# Side-chain requirements of a nanobody against a filamentous hemagglutinin family protein

The target is a filamentous hemagglutinin family protein from Pectobacteriaceae, or possibly one domain of it: MVSPNRSTLAGYLEVGGKQASVMVANPYGITCDGCGFINTPQVTLTAGKPQFDAQGKLNGIEVKRGDITLTGQGLDASNSDYLSLISRTAQIKAGLNANDVQVVLGANQIDADGKITA

The starting binder is a nanobody (VHH): QVQLVESGGGLVQAGGSLRLSCGASGTTSGSLYSGWYRQASGKQRELVASITLVGTTEYADSVKGRFTISRDNAKNTVYLQMNSLKPEDTAVYYCKALMQRDFIWRFYWGQGTQVTVSS

Predicted starting complex, target first:
Amino acid sequence: MVSPNRSTLAGYLEVGGKQASVMVANPYGITCDGCGFINTPQVTLTAGKPQFDAQGKLNGIEVKRGDITLTGQGLDASNSDYLSLISRTAQIKAGLNANDVQVVLGANQIDADGKITA
Amino acid sequence: QVQLVESGGGLVQAGGSLRLSCGASGTTSGSLYSGWYRQASGKQRELVASITLVGTTEYADSVKGRFTISRDNAKNTVYLQMNSLKPEDTAVYYCKALMQRDFIWRFYWGQGTQVTVSS
């Protein structure tokens, strides 16, 4: 029996040096329990499968079953300008501290800009 | 378009109570996450209380035991019961909610309601 593992994010992810946007992707799901982000103007958490073109550039995200769960100590994106959550479902059971947020739910094909295309 | 509208603010004596309401229009969506914030003159806006769809609540230390956030999903309304009010609670109170429009969930803010607590 082999079951892919969800990602559990706890603690802060900090981009050293010049700020950079971050994507965390796991098509089997993401749990945030006291997760946070520093020096990251845009943060994307996705329970979808990122798709890349031949040059390695993000081309889209395919979302099927994965969820994003915020629990315990919650999610702190207060130091980021924008937070995007992209998954089949979301369970917000704890605090969501963010300046600006977009949540896209459902079994969708998402383009590189976060727009539903299928 | 989604609009959040606060009501229930006003002038009250110290030790008194007020109940704030936050209603939503322009959507049939409920809220996945709602909160009350306040901004006193010359200060930054601060979280007062928050509530999730499943009922998990958080409170600022300064209001614990005195304020209670609740929600009525049928009316798409969030409340803040404010008891044992102090002059330090004087502020504009804003509601914030994670609501859906055009299949995307975003934060929306109300315009605010003034609460003034006299000594």

The site comprises a strand residue, Ile92, the loop from Lys93 to Asn99, and the following strand from Asp100 to Leu105. Of the nanobody's three binding loops, CDR1 and CDR2 gather around target residues Ile92 to Leu96. CDR3 runs along the following strand, where binder Trp105 forms a backbone-to-backbone hydrogen bond with target Val103. Residues are numbered sequentially along each chain, without an antibody numbering scheme.

All structures and mutational effects described here come from computation, and none has been measured. Each variant is built from and compared with the parent sequence, meaning the best design up to that point, and its mutations are carried forward only where stated.

## Contacts at target Ile92 and Val103

The first variant changes Leu32 to Ile in CDR1, where the leucine rests against target Ile92. The mutation is predicted to be harmful. Isoleucine reaches the same target residue, so the contacts alone do not explain the decline, although branching closer to the backbone may fit this position less comfortably.

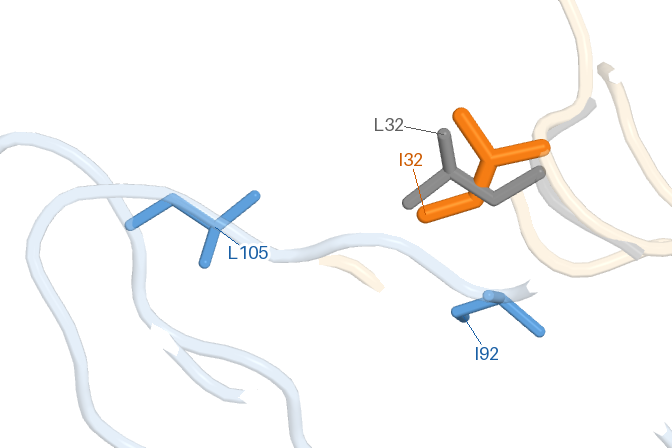
Leu32 to Ile is shown near target Ile92 and Leu105, with the old side chain in gray, the new one in orange and target residues in blue. The close-ups each come from a single predicted structure, whose polar contacts are dashed; a bond that most other predictions lack is treated as absent in the text.

In CDR3, Leu98 to Val shortens a side chain that lies against target Val103. This is predicted to be severely harmful, and the nanobody can no longer be placed reliably on the target. Since valine is also hydrophobic, the position probably depends on the reach and shape of leucine.

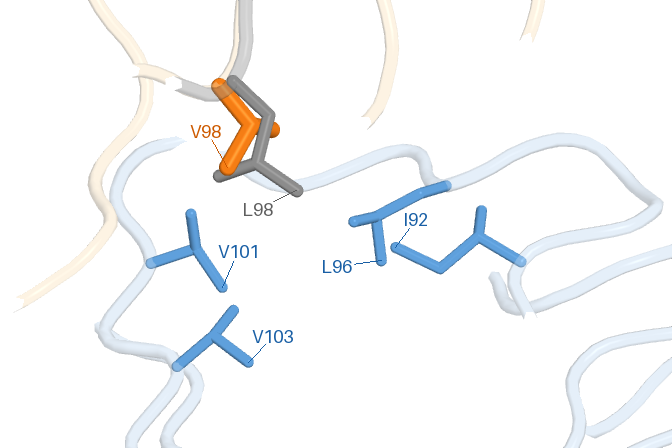
Leu98 to Val is shown with target Ile92, Leu96, Val101 and Val103.

Phe103 to Arg replaces a CDR3 ring that only grazes target Val103 and Ile116. The change is predicted to be helpful, and the variant becomes the parent sequence. Arginine lies against target Ile116 and forms a hydrogen bond with target Asn108. A long, flexible side chain with a polar tip plausibly makes better use of this mixed surface than a rigid ring does.

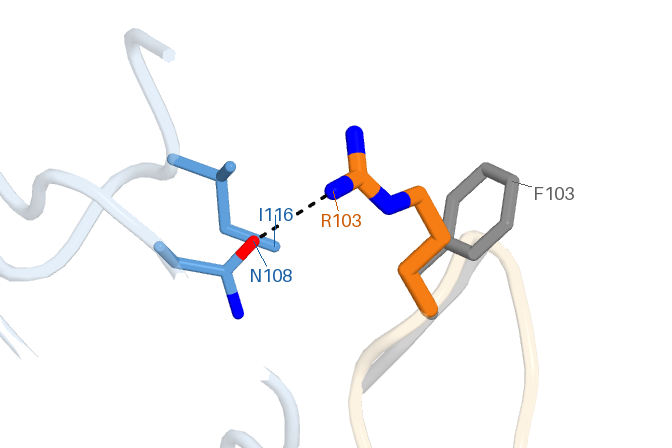
Phe103 to Arg is shown beside target Asn108 and Ile116.

## The surface around target Leu96 and Ala98

One variant combines Tyr33 to Lys in CDR1 with Leu98 to Gly in CDR3. In the parent sequence, the tyrosine covers target Ile92, Gly95 and Leu96, while the leucine meets target Val103. Together the mutations are predicted to be very harmful, leaving no dependable model of the complex. One brings a charge to a nonpolar patch and the other removes a hydrophobic side chain, so either or both could be responsible.

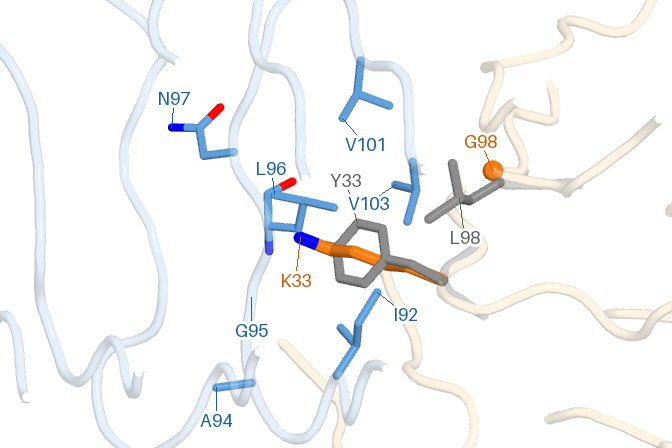
Tyr33 to Lys and Leu98 to Gly are overlaid on the parent's pose, near target Ile92, Gly95, Leu96, Val101 and Val103.

Phe107 to Ile exchanges the CDR3 ring that contacts target Leu96 and Val101 for a smaller, branched side chain. It is predicted to be strongly harmful, and the binding arrangement becomes uncertain. Spanning these two target residues may require a broad aromatic face.

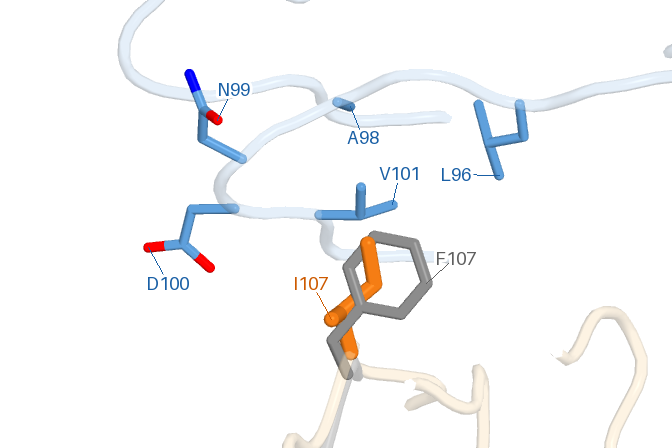
Phe107 to Ile is shown with target Leu96 and Ala98 through Val101.

At the base of CDR3, Lys96 to Gly removes a side chain that donates a hydrogen bond to the backbone of target Ala98. The mutation is predicted to be severely harmful. Glycine makes no lasting contact, although new hydrogen bonds link binder Tyr37, Phe107 and Trp109 to the target backbone at Leu96, Val101 and Asn99, respectively. Meanwhile, binder Thr52 loses target Ile92 and binder Val54 loses target Lys93. This pattern suggests that the nanobody shifts on the site, and that the added bonds do not repay what is lost.

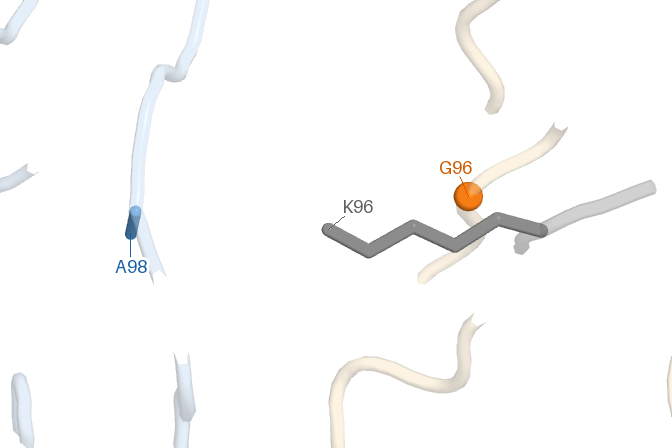
Lys96 to Gly is shown next to target Ala98.

Tyr33 to Asn puts a small amide in place of the CDR1 ring that covers target Ile92, Gly95 and Leu96. Predicted to be very harmful, it yields no trustworthy placement of the nanobody. Here the tyrosine is changed alone, and the likely explanation is that a short polar group cannot replace its broad contact with nonpolar surface.

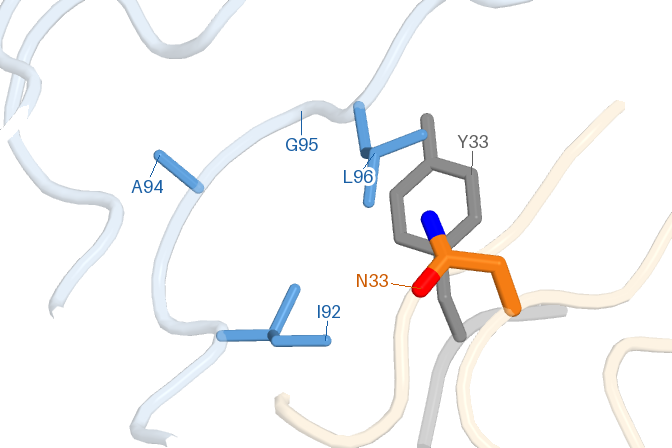
Tyr33 to Asn is shown with target Ile92, Ala94, Gly95 and Leu96.

Within CDR3, Arg103 to Glu is paired with Phe107 to Leu. The arginine contacts target Asn108 and Ile116, and the phenylalanine contacts target Leu96 and Val101. The pair is predicted to be strongly harmful, and no well-defined complex emerges. Loss of the ring would be consistent with the isoleucine result at binder position 107, but its effect cannot be separated from that of the charge reversal.

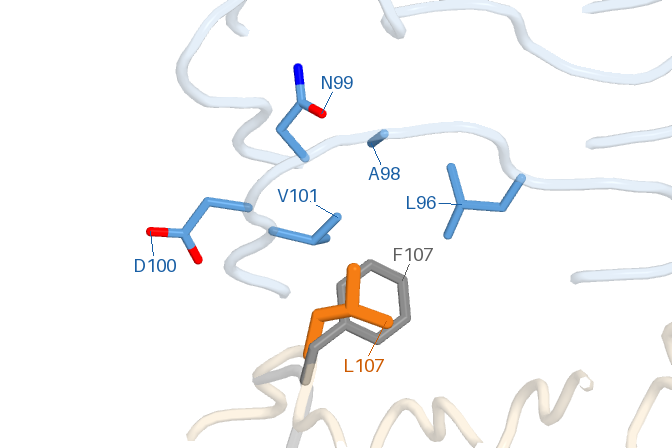
Phe107 to Leu is shown with target Leu96 and Ala98 through Val101.

## CDR2 and the start of the target loop

Thr52 to Tyr enlarges a CDR2 residue that sits against target Ile92, Lys93 and Ala94. This variant is predicted to be severely harmful. Tyrosine keeps those contacts and adds hydrogen bonds to the backbone of target Gly95 and Leu96. Binder Glu58 also bonds to the backbone of target Gly95, but binder Tyr33 loses its contact with that glycine. The larger ring may crowd the loop and disturb packing that matters more than the new bonds.

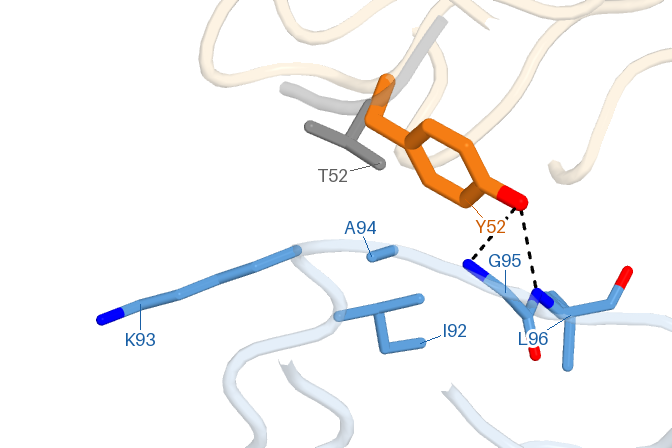
Thr52 to Tyr is shown along target residues Ile92 through Leu96.

Another CDR2 variant joins Thr52 to Phe with Thr56 to Val. The first threonine touches target Ile92 through Ala94, while the second leans on target Lys93 and hydrogen-bonds to its backbone. The combination is predicted to be very harmful, and the nanobody's position is left unresolved. Excess bulk at binder position 52 would fit both aromatic substitutions, although valine's lack of a hydroxyl may also contribute.

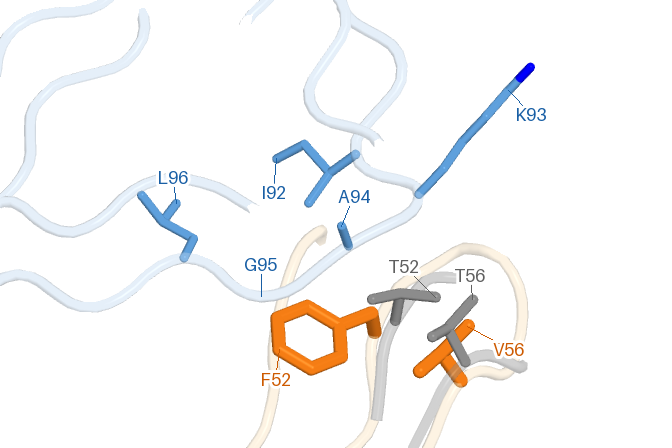
Thr52 to Phe and Thr56 to Val are shown along target residues Ile92 through Leu96.

## CDR3 along the target strand

Arg106 to Ser shortens a CDR3 residue that hydrogen-bonds to target Gln102. The mutation is predicted to be harmless but brings no gain, so the parent sequence keeps arginine. Serine gives up the bond and only brushes target Val101. The bond therefore seems to contribute little, perhaps because water can satisfy the glutamine about as well.

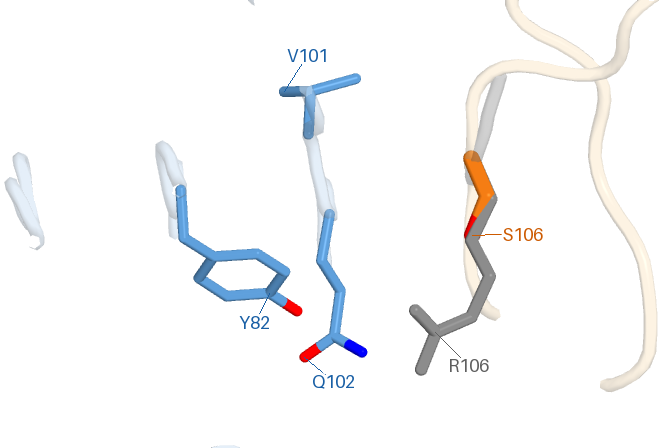
Arg106 to Ser is shown with target Tyr82, Val101 and Gln102.

Phe107 to Trp extends the binder ring that rests on target Leu96 and Val101. It is predicted to be helpful and is adopted into the parent sequence. Tryptophan preserves both contacts, reaches target Asp100 and forms a hydrogen bond with the backbone of target Ala98. The indole probably suits this spot because it offers both a wider aromatic face and a hydrogen-bond donor, where hydrophobic side chains adjoin accessible backbone.

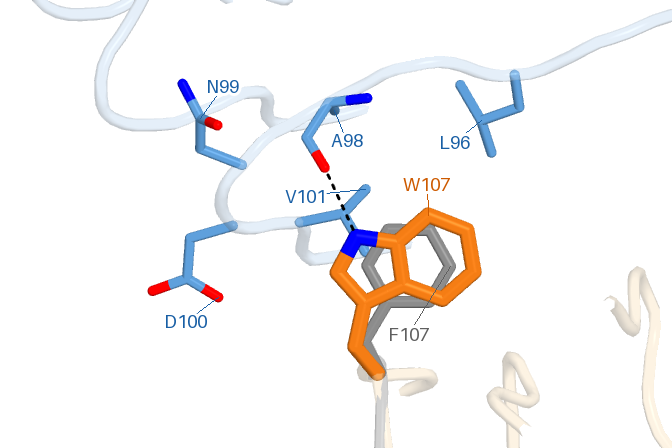
Phe107 to Trp is shown with target Leu96 and Ala98 through Val101.

Ile104 to Val trims a CDR3 side chain that lies against target Gln102. This change is predicted to be harmless, leaving the design about level with the parent sequence, and it is not retained. Valine still meets target Gln102 and also touches target Val104, which suggests that either branched side chain serves here.

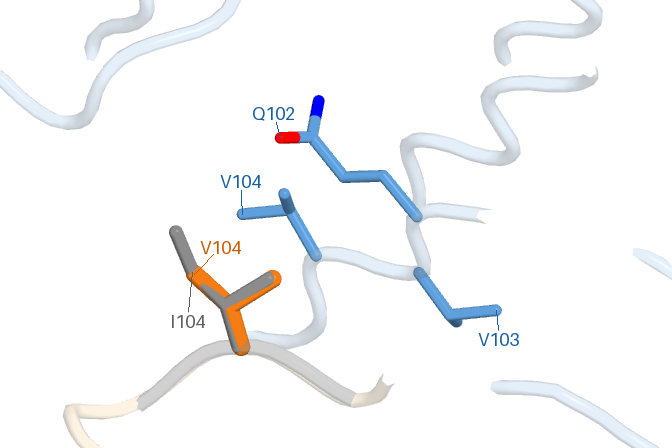
Ile104 to Val is shown beside target Gln102, Val103 and Val104.

Leu98 to Ile keeps the size of the binder side chain facing target Val103 but moves its branch point. The mutation is predicted to be strongly harmful. Isoleucine contacts target Val101 instead, and binder Trp107 loses its hydrogen bond to target Ala98. Taken with the valine result, this implies that branching next to the backbone is poorly tolerated here and can unsettle neighboring contacts.

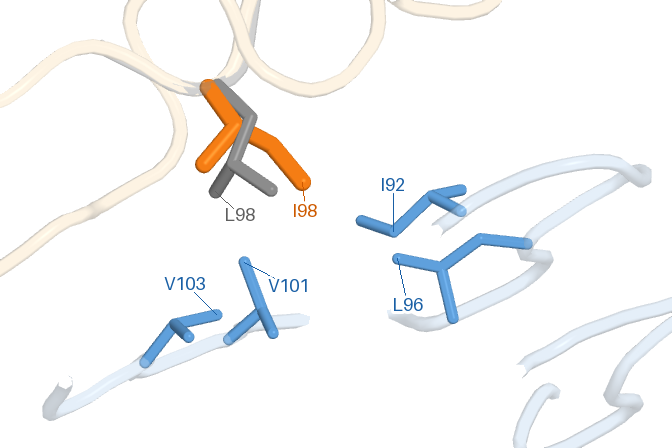
Leu98 to Ile is shown with target Ile92, Leu96, Val101 and Val103.

## Around target Lys93 and Gln102

In CDR2, Val54 to Asp is combined with Thr56 to Ile. Both original residues touch target Lys93, and the threonine also hydrogen-bonds to its backbone. The pair is predicted to be helpful, and both mutations enter the parent sequence. Aspartate forms a salt bridge with the lysine, while isoleucine stays against it without the backbone bond. The two plausibly complement the charged tip and hydrocarbon stem of lysine, but neither is tested alone, so the credit belongs to the pair.

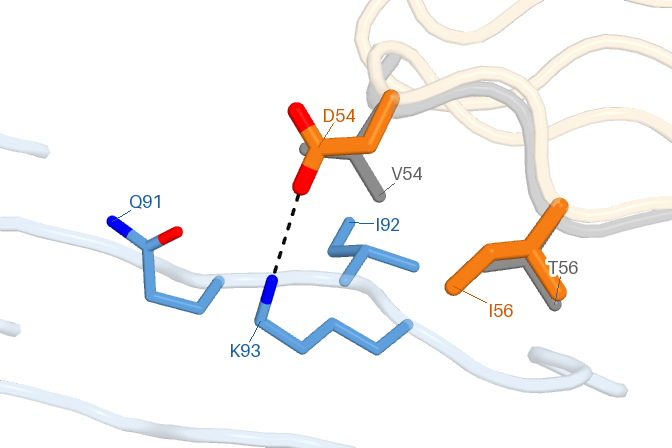
Val54 to Asp and Thr56 to Ile are shown with target Gln91, Ile92 and Lys93.

Arg106 to Tyr places a ring at the CDR3 position that hydrogen-bonds to target Gln102. The variant is predicted to be harmful. Tyrosine makes only glancing contact with target Val101 and Gln102, although binder Ile104 gains contact with target Val104. Because serine loses the same bond without penalty, the cost more likely arises from accommodating a bulky, rigid ring.

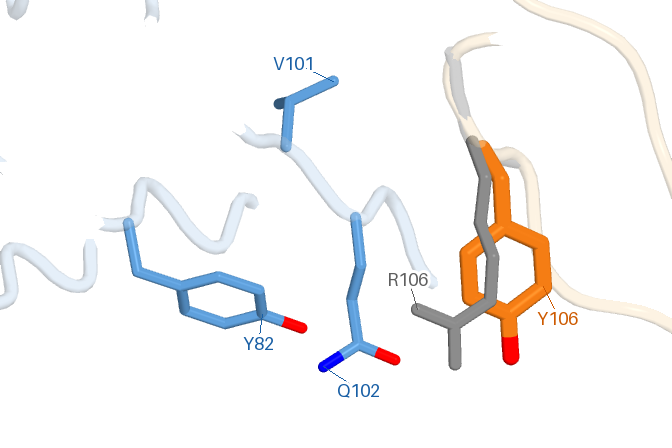
Arg106 to Tyr is shown with target Tyr82, Val101 and Gln102.

Arg106 to Leu and Trp107 to Ile alter adjacent CDR3 residues. The arginine bonds to target Gln102, while the tryptophan covers target Leu96, Asp100 and Val101 and bonds to the backbone of target Ala98. Together they are predicted to be severely harmful, with no reliable binding geometry. Removing the ring is the likelier cause, given the earlier result for isoleucine alone at binder position 107, but the leucine may add to the damage.

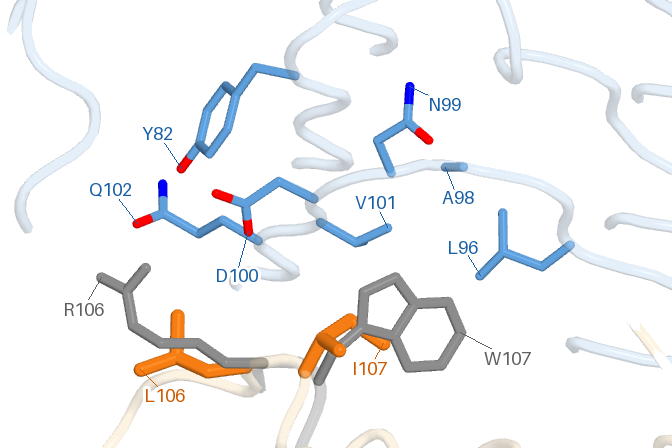
Arg106 to Leu and Trp107 to Ile are shown with target Tyr82, Leu96 and Ala98 through Gln102.

## The interface as a whole

The best design carries Val54 to Asp, Thr56 to Ile, Phe103 to Arg and Phe107 to Trp. It is predicted to be far better than the starting nanobody, and its interface is modelled with confidence.

Its sequence is: QVQLVESGGGLVQAGGSLRLSCGASGTTSGSLYSGWYRQASGKQRELVASITLDGITEYADSVKGRFTISRDNAKNTVYLQMNSLKPEDTAVYYCKALMQRDRIWRWYWGQGTQVTVSS

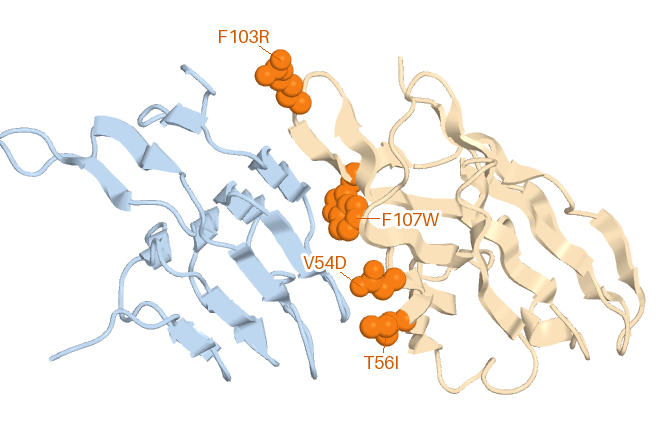
The final complex is shown with the target in pale blue, the binder in pale orange and the side chains that differ from the start as orange spheres.

The predictions favor a binder that covers the target's hydrophobic Ile92, Leu96, Val101 and Val103 with closely fitted side chains. On the nanobody, this means tyrosine at 33, leucine at 32 and especially at 98, and an aromatic residue at 107, preferably tryptophan. Binder Trp105 maintains the backbone pairing with the target strand, although no variant tests it. Binder Lys96 is strongly preferred to glycine, even though its bond to target Ala98 is absent from the final model.

Around this core, the predictions favor a small threonine at binder position 52, and Asp54 together with Ile56 against target Lys93. Arginine is preferred to phenylalanine at binder position 103, where the final model retains the contact with target Ile116 but not the bond to target Asn108. Binder position 104 accepts valine, and 106 accepts serine more readily than tyrosine. The changes the predictions disfavor most are removing the rings at binder positions 33 and 107, reshaping Leu98, placing glycine at 96 and putting a ring at 52. Extra hydrogen bonds do not appear to compensate when the existing packing is disturbed.